# Designing a minibinder for the phosphatase KdsC

The target is 3-deoxy-D-manno-octulosonate 8-phosphate phosphatase KdsC from Planctomycetota.

Target sequence: MPVSSDSDHSVAQPIQCILSDVDGVMTDGRIIYDSAGAETKQFHVRDGLGIKLWMQAGFPFGIITARNSPMVERRAVELGISHVSQGSGDKLQRALEILPEWGCELSSVCYIGDDLPDVPVMRRVGLAVAPADAAADVRNVAHWVLSSSGGHGAVRETIERLLRAKSLWSAAEASA

Starting binder: KNYKIKFKLYNSKDGKTVSVKVDFKGKTKEEILEYAKNLYKSLLEDGLVLQLYDEFIEDIKKQLEEQ

A model of the two together, with the target as the first chain:
């Protein structure tokens, strides 16, 4: 009996929602300023489709980030993301505030994080996920360490793996 | 002083609400209002939201006054 296949099904079945960091997860983690001080972020289009497919399957997706950026708000509107929380210094507390709105408990949360501020929430959720290039301490607490780096499809890879493990990927693929 | 502001944004294509909560740390009310104005202009110019400027800005002003 393949261990990784059974492991994915067991881990994924209770998962009902995703909370994701932005910098180092949806982006490659670079902070990019031009000479006028304007900040830029680079999002990946495959993450965008993945997020839409996750939500079309009936599951909420939300963002928790310590930074404050209008580009994140714009991206969330473009994708119809259920909830965005910016400027939070306590990501676990913010997750606990979001989850009742969704009818979710921490045991049904998939959290995607890449750096030390993500660790407190990652230790508490049902599924902790880290991109390939996440900080070493973060990779050590993650249940899944991805093949994709931040900003290079990490969110998409997480969603594909979840939807496949739930037997929902074939329908998602057909609707794309 | 820390301000907690909720931006409720209505997607122009499907009417779904995106709820954005922002913790502003060390910002003045004027700076937060400028942020809100720039956010709205950015989203409106690309046709991404279904909101009236005055209603959006007045909601943010109310939130600031309640804190």
């Amino acid at each position: 009996m393949p261990v990784s296949s059974d492991s994915d099904h067991s881990v994924a079945q209770p998962i009902q929602c995703i909370l994701s960091d932005v910098d180092g997860v949806m982006t490659d983690g670079r902070i990019i300023y031009d000479s006028a001080g304007a900040e830029t972020k680079q999002f990946h289009v495959r993450d965008g489709l993945g997020i839409k497919l996750w939500m079309q399957a009936g599951f909420p997706f939300g963002i928790i980030t310590a930074r404050n950026s209008p580009m994140v708000e714009r991206r969330a509107v473009e994708l119809g993301i259920s909830h965005v929380s910016q400027g939070s210094g306590d990501k676990l507390q913010r997750a606990l505030e979001i989850l009742p709105e969704w009818g979710c408990e921490l045991s049904s949360v998939c959290y995607i994080g890449d750096d030390l501020p993500d660790v407190p929430v990652m230790r508490r959720v049902g599924l902790a996920v880290a991109p390939a290039d996440a900080a070493a301490d973060v990779r050590n607490v993650a249940h899944w360490v991805l093949s994709s780096s931040g900003g290079h499809g990490a969110v998409r890879e997480t969603i594909e793996r979840l939807l496949r493990a739930k037997s929902l990927w074939s329908a998602a693929e057909a609707s794309a | 002083k820390n301000y907690k502001i909720k931006f409720k944004l209505y997607n122009s294509k499907d009417g779904k609400t995106v709820s954005v909560k922002v913790d502003f740390k060390g910002k003045t009310k004027e700076e937060i209002l400028e942020y809100a104005k720039n956010l709205y202009k950015s989203l409106l110019e690309d046709g991404l939201v279904l909101q009236l400027y005055d209603e959006f800005i007045e909601d943010i002003k109310k939130q600031l006054e309640e804190q």

Every structure and outcome here is a computed prediction, and none rests on measured binding.

## K16P and K21H

The starting binder is our reference, meaning the best design so far. Both swaps lie in its second strand. Lys16 has no steady target contact, while Lys21 pairs its backbone with target Val84 and Gln86 and forms a salt bridge with target Glu101.

What this variant does to predicted binding is essentially nothing, so the reference stays. Pro16 rests against target Gly80. His21 keeps the backbone pairing and trades the salt bridge for contact with target His83, so gains and losses may cancel.

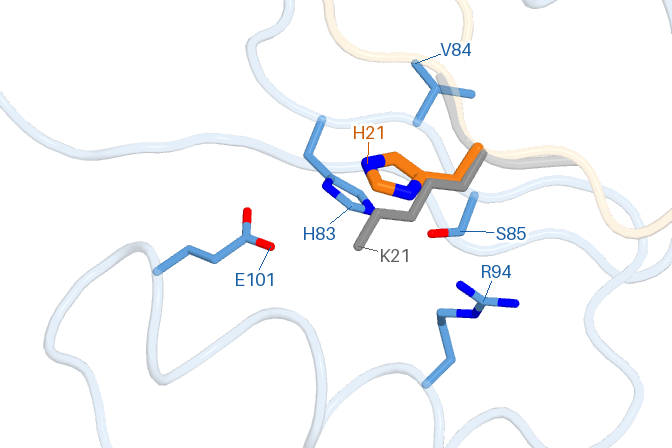
K21H near target His83, Val84 and Glu101, with the old side chain gray, the new one orange and target residues blue. These views use one predicted model apiece and draw its polar contacts as dashes; the text counts only contacts that most of the models share.

## L39W

Leu39, in the binder's first helix, lies against target Glu73. The sequence containing L39W is predicted to bind far more loosely. No reliable pose emerges, so we can only suspect that the large indole ring does not fit.

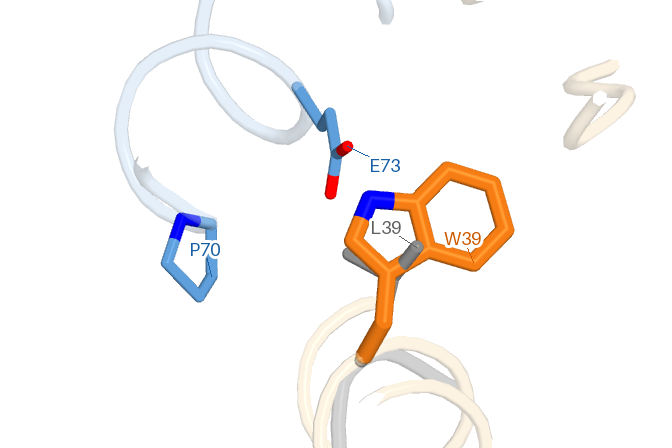
L39W laid onto the reference pose, beside target Pro70 and Glu73.

## N11E

Asn11, in the binder's first strand, hydrogen-bonds to the backbone of target Val77. Scoring N11E suggests much poorer binding. The binder cannot be placed with confidence, but a longer, negatively charged side chain may be unwelcome near target Glu78.

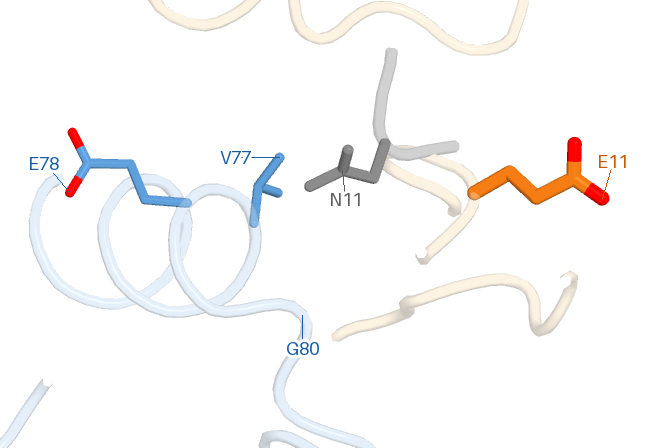
N11E laid onto the reference pose, beside target Val77, Glu78 and Gly80.

## N11I and L48V

This variant replaces Asn11, with its bond to target Val77, and the binder's loop residue Leu48, which touches target Arg74 and Glu78. Together the swaps disfavor predicted binding. The pose is uncertain, so contacts cannot tell us which swap is responsible.

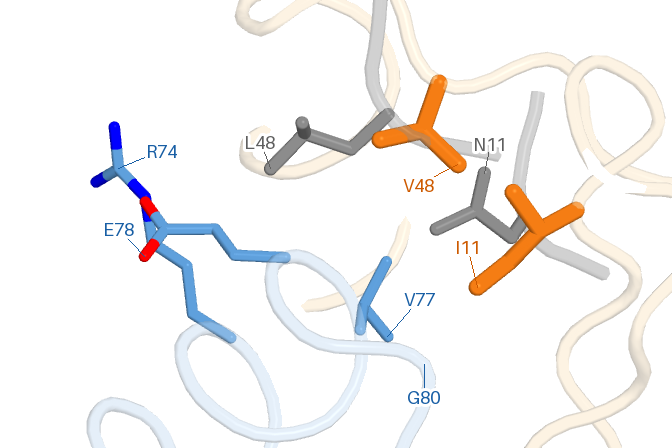
L48V and N11I with target Arg74, Val77, Glu78 and Gly80.

## K21T

Here binder Lys21 changes alone, giving up the charge that pairs with target Glu101. The K21T variant is a keeper: it is predicted to bind better and becomes the reference.

Thr21 retains the backbone pairing, hydrogen-bonds to target His83 and touches target Arg94. Binder Lys4 gains a salt bridge to target Glu97 and binder Ser19 meets His83, although binder Val20 and Val22 lose some packing. Threonine probably suits this site because its branched shape favors a strand while its hydroxyl reaches a nearby partner.

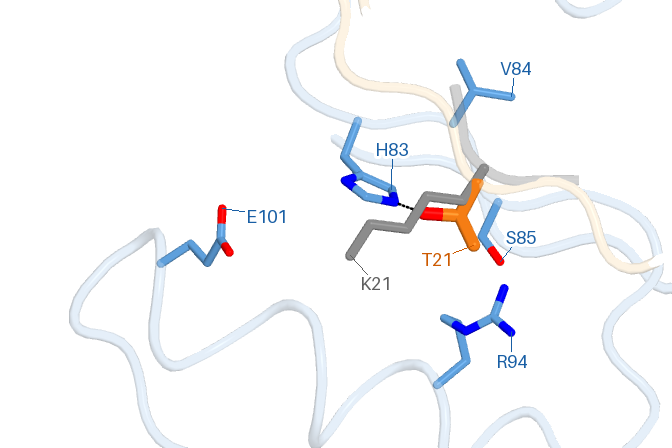
K21T with target His83, Val84, Ser85, Arg94 and Glu101.

## V22T and Q51N

Val22, in the binder's second strand, only grazes target Asn68, Glu73 and Gln86. Gln51, in a binder loop, has no lasting target contact.

The pair does essentially nothing to computed binding and is not carried forward. Thr22 settles against target Asn68 and Gln86, while Asn51 still finds no partner. Closer contact evidently does not guarantee a gain.

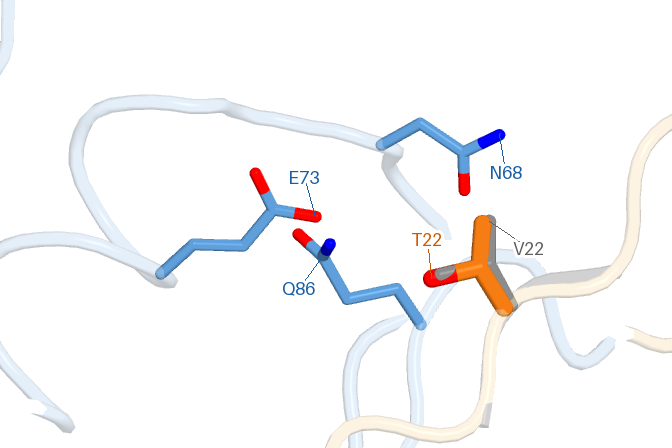
V22T with target Asn68, Glu73 and Gln86.

## D23P

Asp23, in the binder's second strand, makes backbone hydrogen bonds to target Asn68 and Gln86, touches target Gly87 and forms a salt bridge with target Arg94.

The sequence containing D23P is expected to bind far more loosely, and it yields no trustworthy pose. Proline has neither a backbone NH nor a charge, so it probably disrupts strand pairing as well as removing the salt bridge.

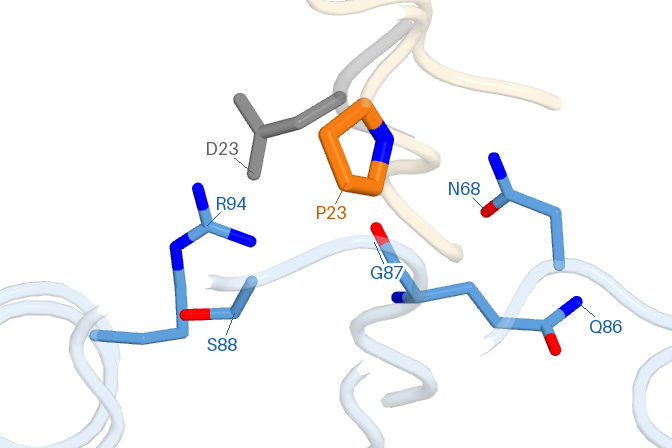
D23P laid onto the reference pose, near target Asn68, Gln86, Gly87 and Arg94.

## V20H and D46M

Val20, in the binder's second strand, touches target Glu73. Asp46, in its first helix, lies against target Arg74 and forms a salt bridge with it.

Scoring the pair suggests much poorer binding. His20 contacts target Glu73 and Val84, and Met46 touches Arg74 without pairing its charge. Binder Thr21 also loses its bond to target His83. The missing salt bridge is a plausible cause, though the bulkier His20 may contribute.

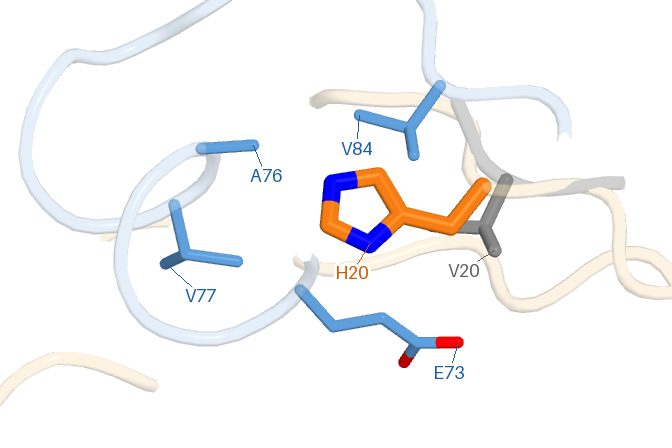
V20H with target Glu73, Ala76, Val77 and Val84.

## K25G and Y35N

Lys25, in the binder's second strand, brushes target Gly87 and Gly89. Tyr35, in its first helix, rests on target Pro70 and Glu73 and hydrogen-bonds to the latter.

These swaps strongly disfavor modelled binding. The pose shifts, with Gly25 making backbone bonds to target Asn68 and Gln86, and Asn35 bonding to Glu73. Lost ring packing or a more flexible strand could outweigh those bonds.

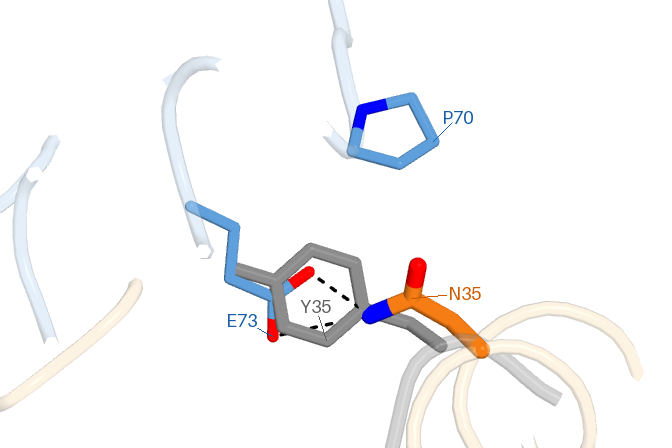
Y35N near target Pro70 and Glu73, with the old binder laid onto the new pose.

## T21S and L39Y

The side chain of binder Thr21 engages target His83 and Arg94, and binder Leu39 touches target Glu73. This variant is one to drop, as it is predicted to bind worse.

Ser21 keeps the backbone pairing but bonds to Arg94 instead of His83, and Tyr39 has no steady target contact. Either the lost methyl group or the added ring could be to blame.

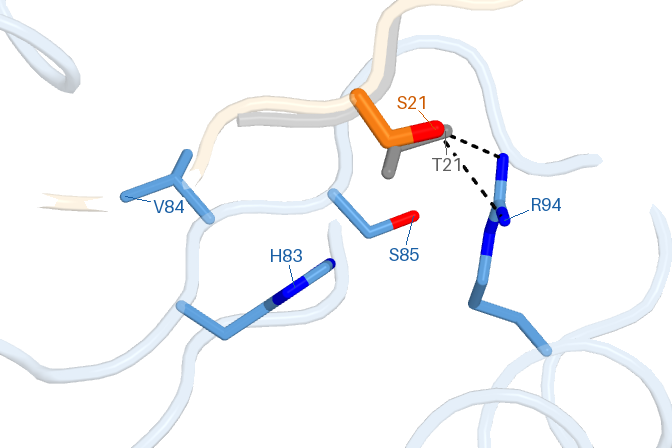
T21S with target His83, Val84, Ser85 and Arg94.

## K25Y and Y35F

Binder Lys25, which skims target Gly87 and Gly89, becomes aromatic, while binder Tyr35 loses the hydroxyl that bonds to target Glu73. What this variant does to predicted binding is reduce it greatly.

The pose shifts. Tyr25 touches target Ser88 and Arg94 and hydrogen-bonds to Arg94 and Glu97, while binder Lys4 moves its salt bridge from target Glu97 to Glu101. Phe35 keeps only the ring packing. The hydroxyl may matter, or Tyr25 may pull the binder out of position.

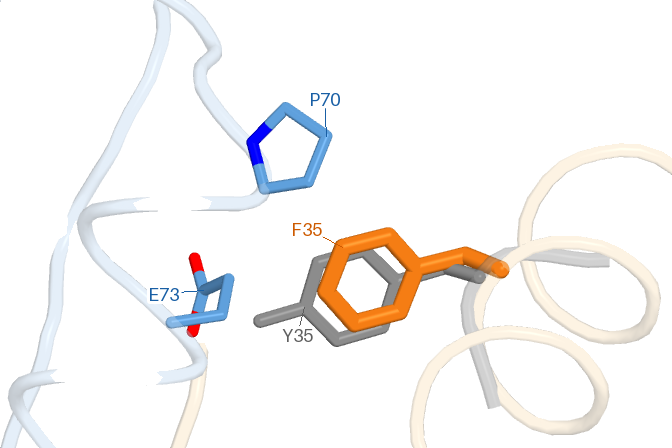
Y35F near target Pro70 and Glu73, with the old binder laid onto the new pose.

## L48R

In the reference, the binder's loop residue Leu48 leans on target Arg74. The sequence containing L48R is predicted to bind more loosely. Arg48 leaves Arg74 for target Val77 and Glu78 but forms no salt bridge. A neutral side chain is probably a better neighbor for the positive Arg74.

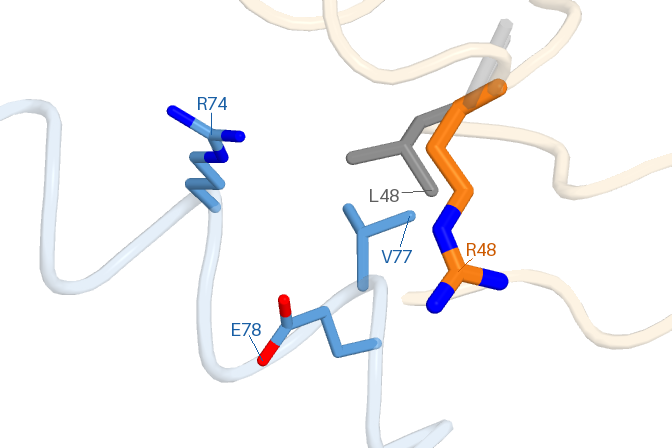
L48R with target Arg74, Val77 and Glu78.

## D46Q

This swap removes the charge from binder Asp46, the salt-bridge partner of target Arg74. Scoring D46Q suggests far poorer binding. Gln46 still touches Arg74 and hydrogen-bonds to it, which implies that a neutral bond is a poor substitute for the charge pair.

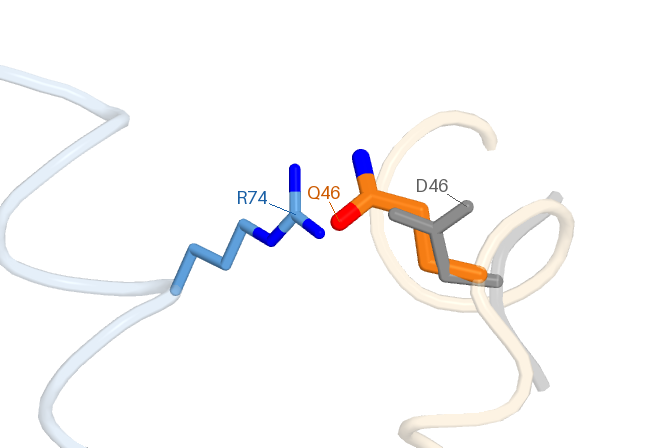
D46Q with target Arg74.

## T21H

Binder Thr21 bonds to target His83 and touches target Arg94. Placing histidine here disfavors computed binding. His21 keeps only the backbone pairing, and the salt bridge between binder Lys4 and target Glu97 disappears. The compact threonine seems to fit where the ring does not, consistent with the earlier His21 variant merely matching lysine.

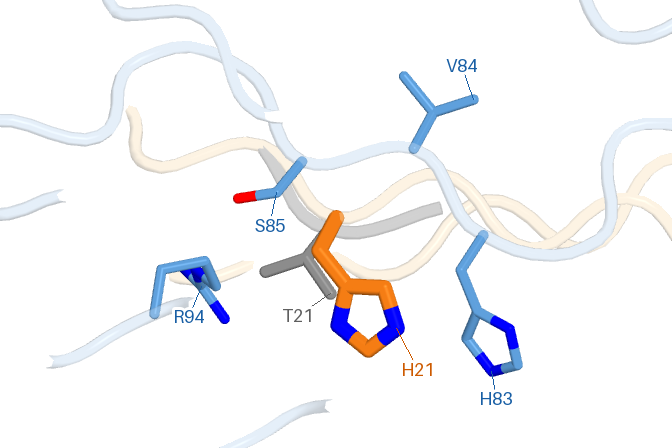
T21H with target His83, Val84, Ser85 and Arg94.

## S19H and V22R

In the binder's second strand, Ser19 pairs its backbone with target Ser82 and Val84 and touches target His83. Binder Val22 has only glancing contact with target Asn68, Glu73 and Gln86.

This variant is a keeper, with better predicted binding, and both swaps join K21T in the reference. His19 preserves the serine's contacts and adds packing and a hydrogen bond to target Glu101. Arg22 bonds to Asn68 and forms a salt bridge with Glu73. Both longer side chains reach acidic partners, which probably helps, but we cannot divide the credit.

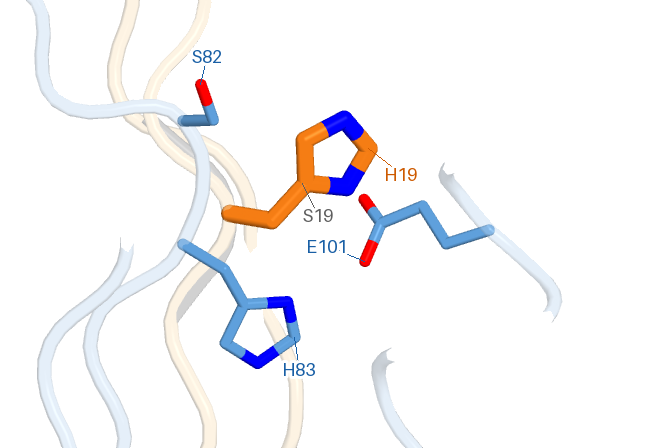
S19H with target Ser82, His83 and Glu101.

## D46S

Binder Asp46, still paired with target Arg74, now becomes a small polar residue. The effect on predicted binding is to reduce it. Ser46 hydrogen-bonds to Arg74 but loses the packing and the salt bridge, again pointing to the value of a negative charge here.

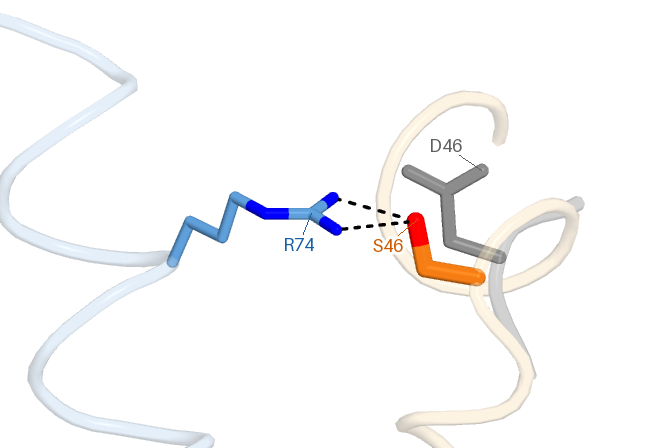
D46S with target Arg74.

## K4R and N11A

In the binder's first strand, Lys4 forms a salt bridge with target Glu97 and sits near the like charge of target Arg94. Binder Asn11 bonds to the backbone of target Val77.

The sequence containing both swaps is predicted to bind far more loosely, and it adopts a different pose. Arg4 has the same charged neighbors as lysine, while Ala11 has no steady target contact. These contacts do not explain so large a loss.

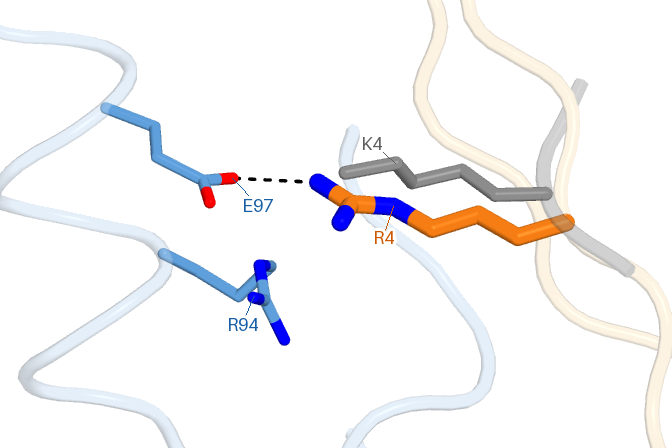
K4R with target Arg94 and Glu97.

## N11A and N38D

Binder Asn11 again gives up its bond to target Val77, now alongside a swap at Asn38, a first-helix binder residue with no steady target contact. Scoring the pair suggests better binding, and it becomes the reference.

Ala11 only just reaches Val77, Asp38 finds no steady partner, and binder Asp23 regains a backbone bond to target Asn68. The contacts offer no clear explanation for the gain. Still, the Asn11 bond appears dispensable, which casts suspicion on K4R, or its combination with alanine, in the previous variant.

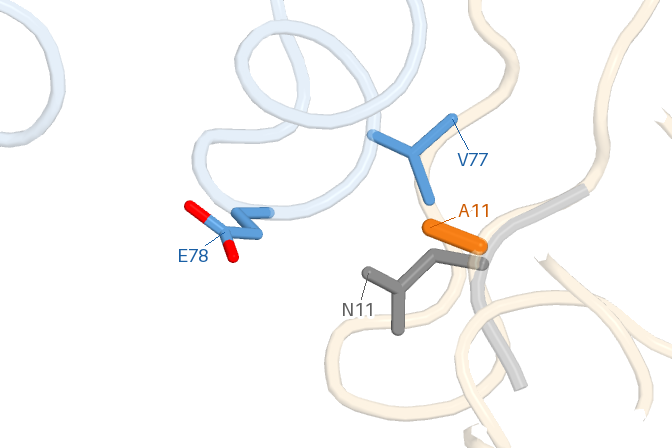
N11A with target Val77 and Glu78.

## The final design

The best design carries N11A, S19H, K21T, V22R and N38D. It is predicted to bind far better than the starting binder, and its interface is modelled with confidence.

Final sequence: KNYKIKFKLYASKDGKTVHVTRDFKGKTKEEILEYAKDLYKSLLEDGLVLQLYDEFIEDIKKQLEEQ

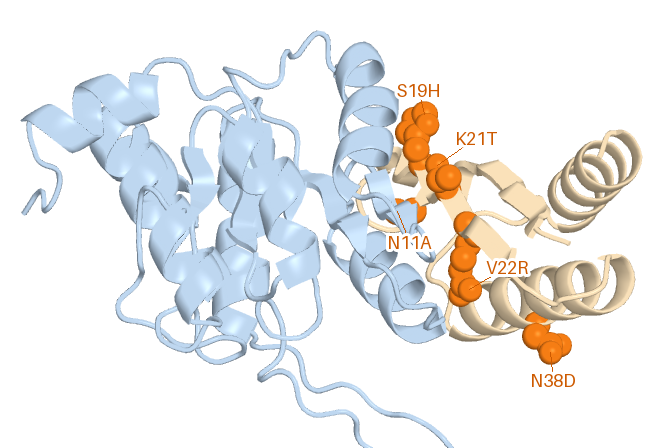
The whole final complex, with the target pale blue, the binder pale orange and side chains that differ from the start as orange spheres.

## What this target wants from a binder

The predictions favor a binder strand that pairs with the backbone of target Ser82, Val84 and Gln86 through binder positions 19, 21 and 23. Threonine is the best residue tried at 21, where it bonds to target His83, and Asp23 supplies a negative charge for target Arg94. His19 and Arg22 are favored as a pair. Arg22 keeps its salt bridge to target Glu73 in the final model, whereas the bond from His19 to target Glu101 does not persist.

On the binder's helix, the clearest preference is for aspartate at 46, opposite target Arg74, with Leu43 and the loop's Leu48 packed against the same arginine. Binder Tyr35 and Leu39 are worth keeping beside target Glu73, and binder Leu9 and Val18 give nonpolar cover to target Val77. Alanine is acceptable at binder position 11, at least alongside Asp38.

The predictions argue against proline at binder position 23, large rings at 39, glutamate at 11, neutral residues at 46 and arginine at 48. Swaps at 4, 20, 25 and 35 also call for caution, although each fares poorly only in a pair and is never tested alone.